# A minibinder for a Trichuris WD40 domain protein

The starting design is a 70-residue minibinder that lays its first strand along a strand of a WD40 domain containing protein from Trichuris and rests its first helix on the neighbouring sheet. All structures and outcomes here are computed, and no affinity has been measured.

Target sequence: MSINRMVIYKDMLFCGTMPGLIVAYDINSADVVLEINAHSRPVTDLDANESTDQILSASEDSFIRIWHIGNVRDGQTNCSFSTSIANVPIVGACFANFDGSAFIASGYDYSTLFYFTQQQQQ

Starting binder sequence: MKIYELDINKIKIDVEKGTITVAGKTYQITDKSPIGEKNPERIALLFIKDMLQSLSEEEAEEALDELEEN

The predicted pose of the binder on its target:
Amino acid sequence: MSINRMVIYKDMLFCGTMPGLIVAYDINSADVVLEINAHSRPVTDLDANESTDQILSASEDSFIRIWHIGNVRDGQTNCSFSTSIANVPIVGACFANFDGSAFIASGYDYSTLFYFTQQQQQ
Amino acid sequence: MKIYELDINKIKIDVEKGTITVAGKTYQITDKSPIGEKNPERIALLFIKDMLQSLSEEEAEEALDELEEN
């Protein structure tokens, strides 16, 4: 099993894998806490936001997804947001602010960056 | 939801001076770690994220408008 990206969230390590799984491990015991069937192709990037208890995942399947991870030790997670950039394998993505309302993504061999925001304009 | 489509070719990064320039405006780079990344699209993403996070909401919107394609 190949791991492409890892992020720390509290006392857990979240790993994005080549099959498209995200696996959470307890840092102290190395036990598996939870597995998320997040993507159908390799996970290329992960980003954690402890302020919102979320991770963002991006994949070669062209999807960017946001997961609530505050209850993963109870076996609970959900996809709170999902979007895709049609026919663009994603190679990088991260939250752009601390409140989780904005994120940015890049595609393989693409000179365009995609900046997503849910904040309303005045 | 709003989606900005930003043109990577509009940024200039000067590693020696530690600056990023967008539309003639120059910003200081606070984190040079992206230079070690292999993927140039992700390098650009990380520098732009760092720059936008250092700006006020109004300044960030102006920078996004300047970077936007078309």

Binder Lys2, Tyr4, Leu6 and Ile8 form backbone hydrogen bonds with target Thr117, Tyr115, Leu113 and Ser111, respectively. From the helix, Leu45 covers target Gly92, Cys94, Ile104 and Ala105, while Arg42 makes a salt bridge with target Asp45.

Every swap is made in the binder, on the best design so far, called the template. Each new design is compared with that template.

## Glu41Lys + Glu61Ala

This design ranks worse than the start. In the first helix, Lys41 removes a like-charge clash with target Asp109 and rests on target Ser106 and Tyr110, trading a hydrogen bond to the Asp109 backbone for one to Gly107. Ala61 gives up a hydrogen bond to target Gln121, and binder Ile8 and Ile48 leave target Leu113. These losses may outweigh the charge relief.

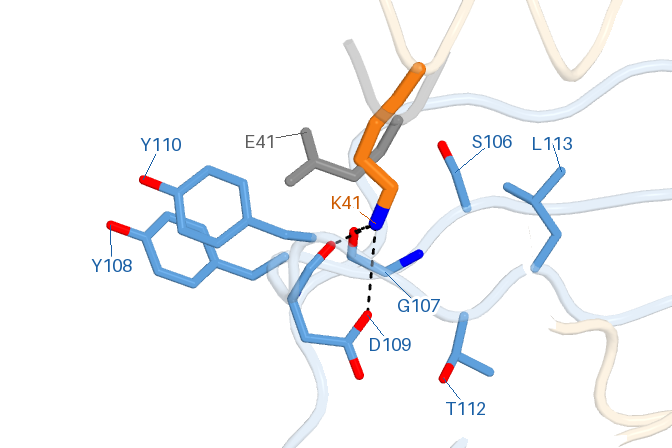
Glu41Lys near target Gly107, Asp109 and Tyr110, with the old side chain gray, the new one orange and target residues blue. Each close-up shows one of several predicted models, with close polar atoms joined by dashes; the text goes by what most predictions agree on, which may be fewer bonds.

## Leu6Phe + Arg42Gln

Computed binding goes down sharply, and no reliable bound arrangement emerges. Phenylalanine adds bulk in the paired strand, and neutral glutamine cannot form the salt bridge to target Asp45. Either could be responsible.

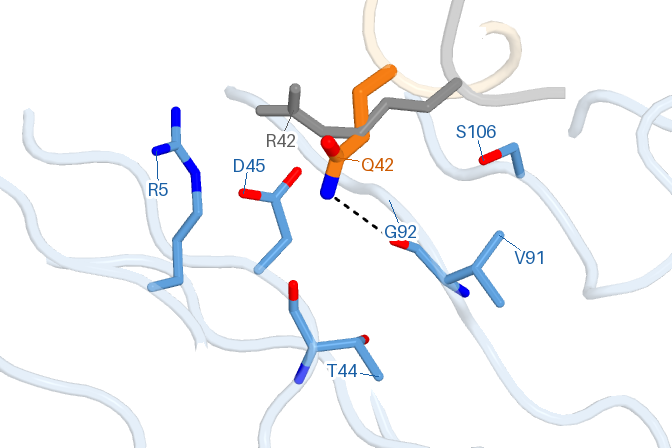
Arg42Gln with target Arg5, Asp45 and Gly92.

## Glu37Tyr

The design ranks worse. Loop residue Glu37 only grazes target Arg5, and tyrosine finds no lasting partner, although binder Lys49 gains a hydrogen bond to the backbone of target Phe95. A negative charge near Arg5 may help even without close contact.

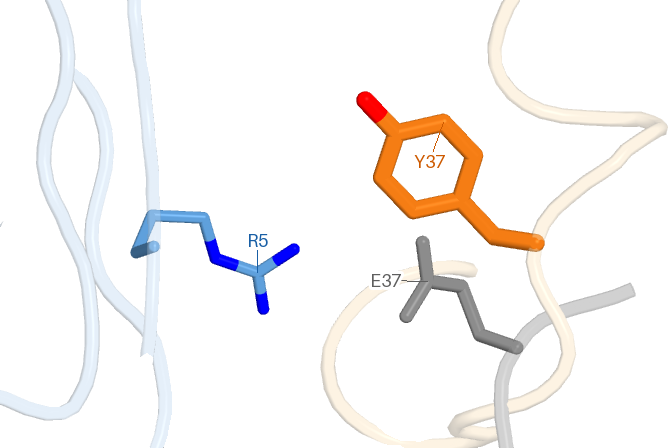
Glu37Tyr with target Arg5.

## Arg42Trp + Glu57His

Together these swaps rank far worse, leaving the binder's placement uncertain. Glu57, in the second helix, hardly reaches target Gln119. Replacing the salt-bridging Arg42 with a bulky neutral ring is the likelier cause, though it is not tested alone.

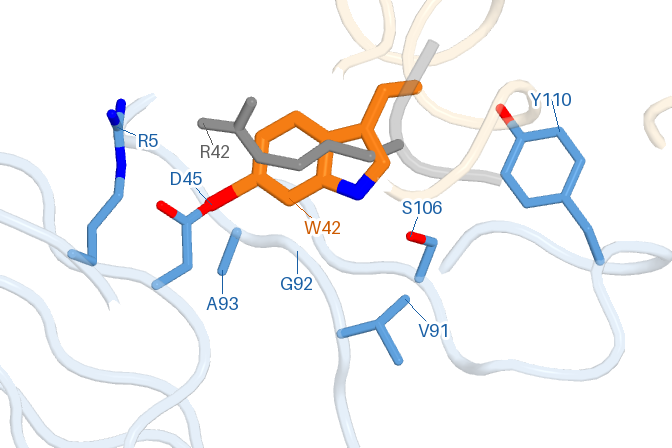
Arg42Trp with target Arg5, Asp45, Val91 and Gly92.

## Leu6Phe

Computed binding goes down steeply with this single swap. Phe6 keeps the backbone bond and side-chain contact with target Leu113 but loses target Tyr115. Binder Gln53 and Glu69 also lose their hydrogen bonds to target Ala96 and Thr112. The rigid ring probably fits poorly where leucine spans both neighbours. It could alone explain the earlier drop, so the effect of Arg42Gln remains unknown.

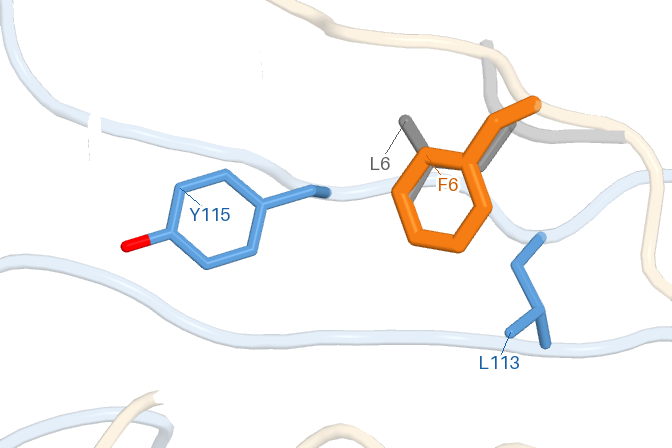
Leu6Phe with target Leu113 and Tyr115.

## Ile3Val + Ile11Met

This pair ranks better and becomes the template. In the strand, Ile3 touches target Phe116, whereas the smaller Val3 meets both Phe114 and Phe116. Met11 brushes target Leu113 from a previously unengaged loop position. Elsewhere, binder Ile8 reaches target Thr112 and Glu37 forms a salt bridge with target Arg5, while Glu41 loses its hydrogen bond. Closer hydrophobic packing is a plausible reason, but the credit cannot be divided.

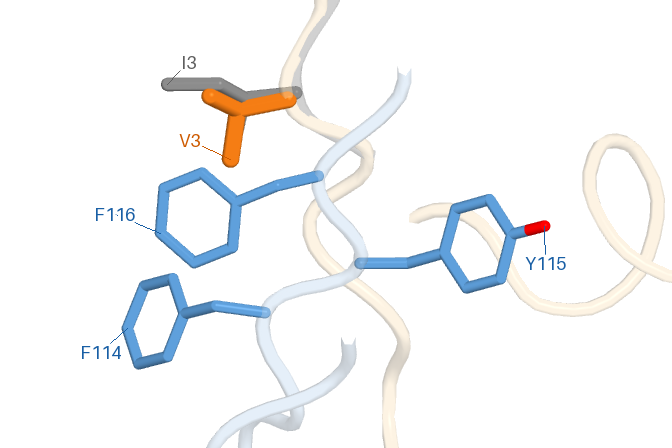
Ile3Val with target Phe114, Tyr115 and Phe116.

## Leu45Ile

Computed binding goes down. In the template, Leu45 covers target Gly92 to Cys94 and Ile104 to Ser106. Isoleucine keeps all but Ala105, yet binder Ile8 shifts and loses its backbone bond to target Ser111. Branching closer to the backbone may change how the helix sits.

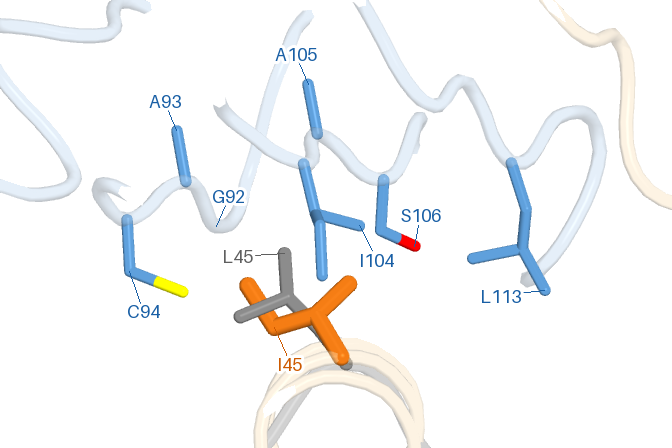
Leu45Ile over target Gly92 to Cys94 and Ile104 to Ser106.

## Leu45Ala

With alanine here, the design ranks far worse. Only target Ile104 remains in contact, and the salt bridge from binder Glu37 to target Arg5 disappears. New contacts from binder Ile48 and Lys49 apparently cannot make up for leaving most of the patch uncovered.

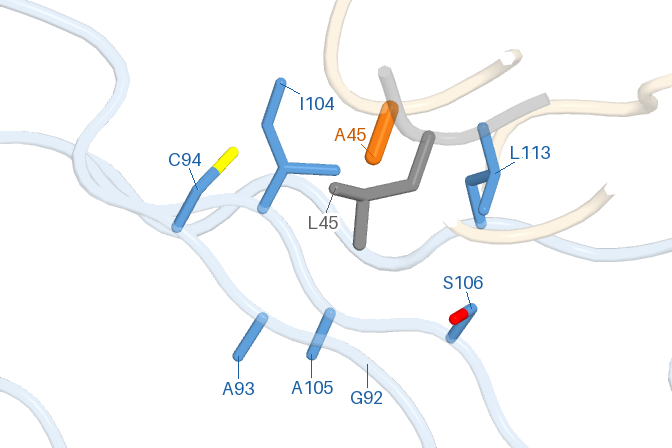
Leu45Ala with target Gly92, Cys94 and Ile104.

## Lys49Arg

Computed binding is essentially unchanged, and the template keeps lysine. Both long, positive side chains lie against target Cys94 from the first helix, so the site seems to accept either.

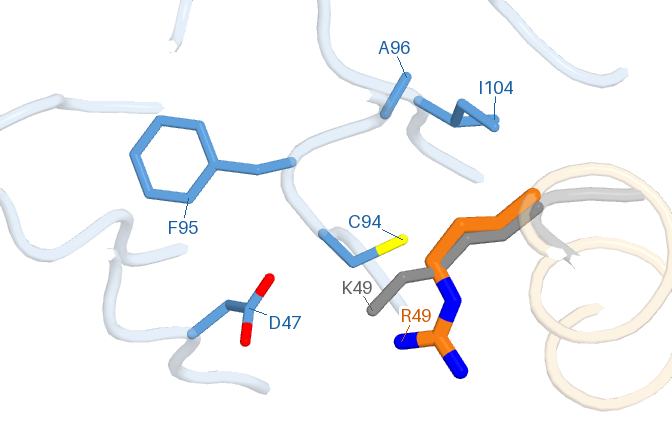
Lys49Arg with target Asp47 and Cys94.

## Glu5Leu

Computed binding goes up, and Leu5 is carried forward. This strand position touches target Thr112 and Phe114 both before and after. The gain probably comes from chemistry: leucine suits an aromatic ring and a threonine methyl better than a carboxylate, which is costly to shield from water.

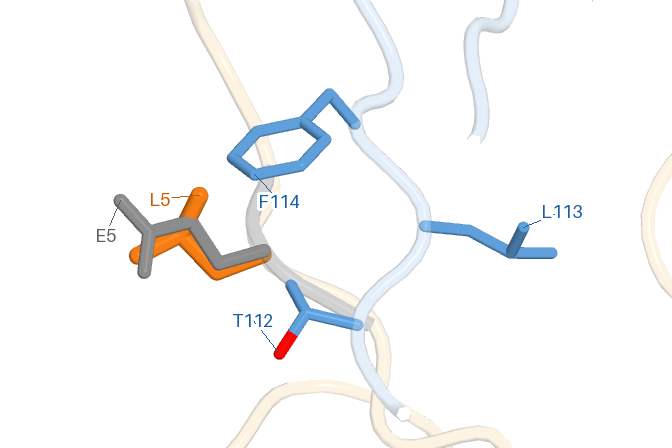
Glu5Leu with target Thr112 and Phe114.

## Glu41His + Leu45Trp

The result ranks far worse. His41 rests against target Asp109 without the charge clash. Trp45 spreads to target Val91 and Leu113 and hydrogen-bonds to target Asp45, but binder Arg42 loses its salt bridge to that same aspartate. The large ring may crowd out its neighbour, though histidine could also contribute.

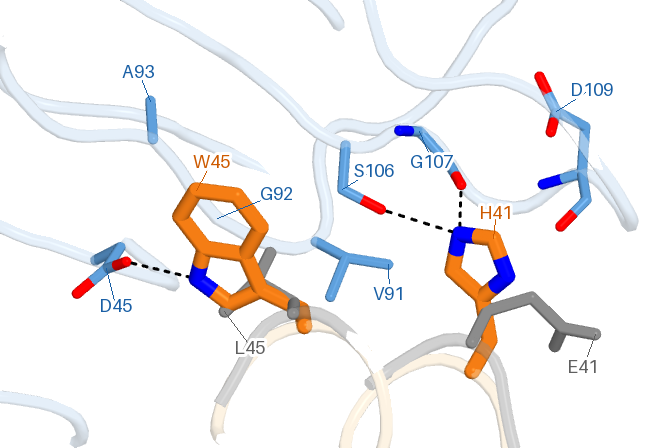
Leu45Trp and Glu41His near target Asp45, Val91 and Asp109, with the old binder overlaid on the new pose.

## Asp7Arg + Arg42Lys

Computed binding goes down. Strand position 7 stays marginal, skimming target Ser111 and now Thr112. Lys42 preserves the salt bridge but loses arginine's packing against target Arg5, Asp45 and Gly92, and binder Glu69 leaves target Thr112. Arginine's broad, flat end may matter beyond its charge, although neither swap is isolated.

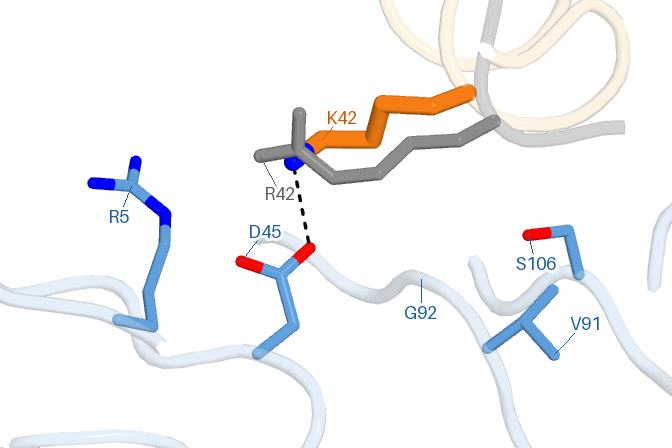
Arg42Lys with target Arg5, Asp45 and Gly92.

## Val15Thr + Ile48Leu

The design ranks better, so both swaps enter the template. Loop position 15 has no stable target contact with either residue. In the helix, Leu48 adds target Ile104 to the existing contact with Leu113, and binder Met11 settles onto Leu113 too. A better-filled hydrophobic cluster is the likely explanation, but an indirect effect of Thr15 is possible.

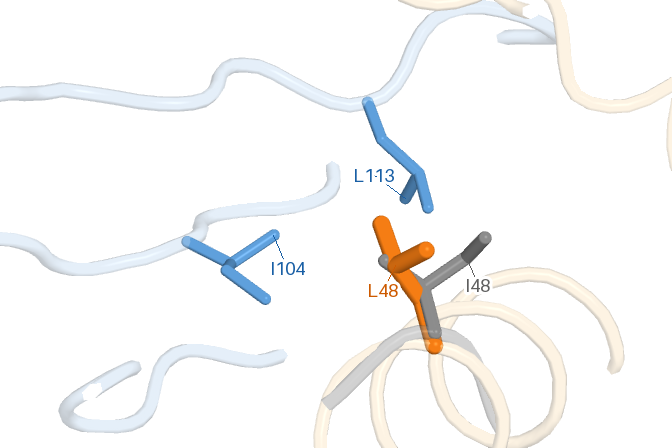
Ile48Leu with target Ile104 and Leu113.

## Ile8Met + Glu16Lys

This design ranks about level with the template and is not kept. Met8 retains the backbone bond to target Ser111 and contact with Leu113, but drops Thr112. Loop position 16 stays clear of the target, while binder Glu41 gains a hydrogen bond to target Ser106. These changes may be minor or may cancel.

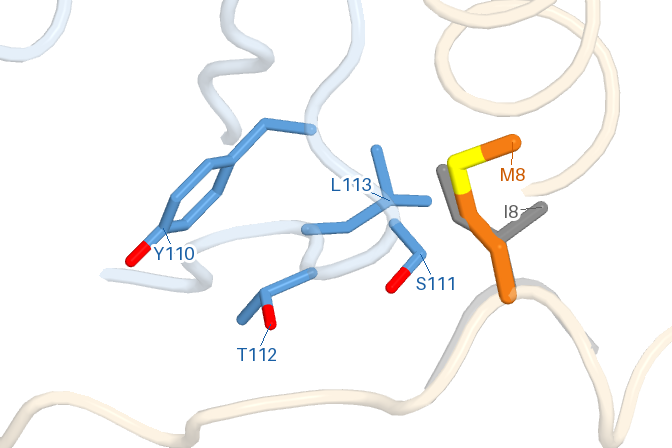
Ile8Met with target Ser111, Thr112 and Leu113.

## Leu45Ile, with Leu48 present

On the updated template, computed binding again goes down. Ile45 reaches target Leu113 but lets go of Ala105 and Ser106, and binder Ile8 loses target Thr112 and Leu113. As before, a change in the helix appears to unsettle the end of the paired strand.

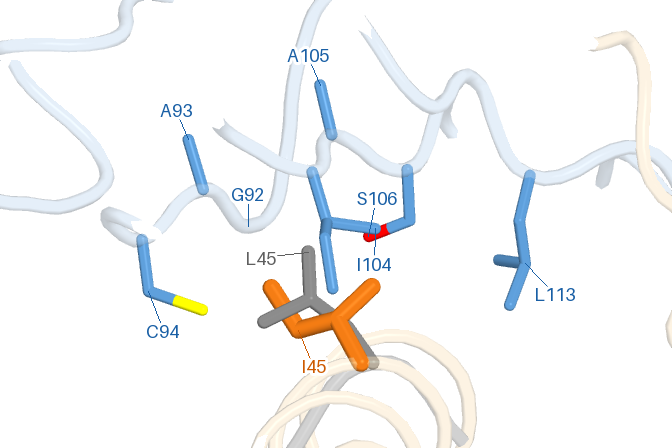
Leu45Ile with target Ala105, Ser106 and Leu113.

## Leu45Ile + Glu57Asp

This combination ranks worse. Ile45 gains target Leu113 but misses Cys94 and Ala105, while binder Leu48 comes off Leu113. The shorter Asp57 loses a faint contact with target Gln121. Since isoleucine alone ranks worse on this template, it is probably the main cause.

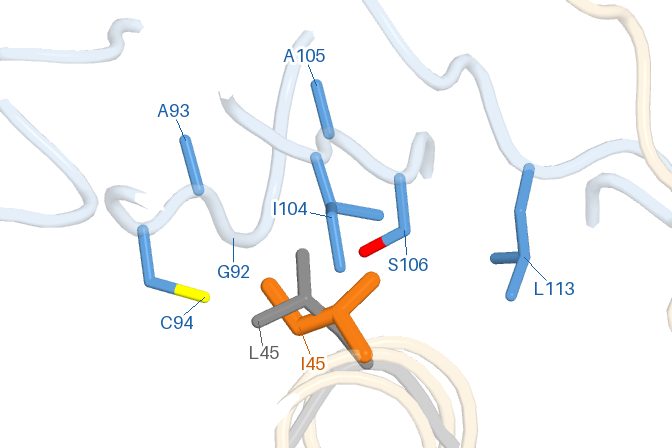
Leu45Ile with target Cys94, Ala105 and Leu113.

## The final design

The best design carries Ile3Val + Glu5Leu + Ile11Met + Val15Thr + Ile48Leu. It ranks far better than the start, and its interface is predicted with confidence.

Final binder sequence: MKVYLLDINKMKIDTEKGTITVAGKTYQITDKSPIGEKNPERIALLFLKDMLQSLSEEEAEEALDELEEN

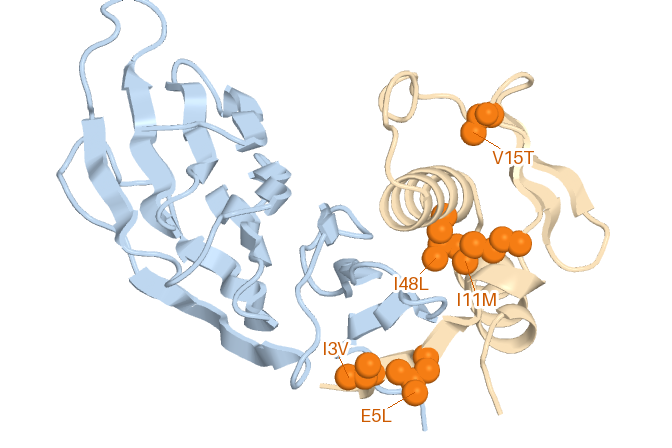
The final complex, with the target pale blue, the binder pale orange and side chains that differ from the start as orange spheres.

## What this target wants

The predictions favor a binder strand paired with target Ser111 to Thr117 and lined with medium-sized hydrophobic side chains. Val3 and Leu5 cover target Phe114, with Val3 also on Phe116, and Leu6 spans target Leu113 and Tyr115. Binder Ile8, Met11 and Leu48 gather around target Leu113. Of the retained swaps, only Glu5Leu is shown to help on its own.

In the helix, position 45 favors leucine, the only residue tried there that reaches target Ala105. Arginine is the best-supported choice at position 42, opposite target Asp45, although every replacement comes with a second swap. Position 49 accepts lysine or arginine, and glutamate is preferred to tyrosine at loop position 37, near target Arg5.

The predictions argue against phenylalanine at position 6 and against alanine, isoleucine and probably tryptophan at position 45. Extra contacts or relief of a charge clash appear to be worth little when they disturb the strand pairing, the salt bridge or the packing around target Leu113.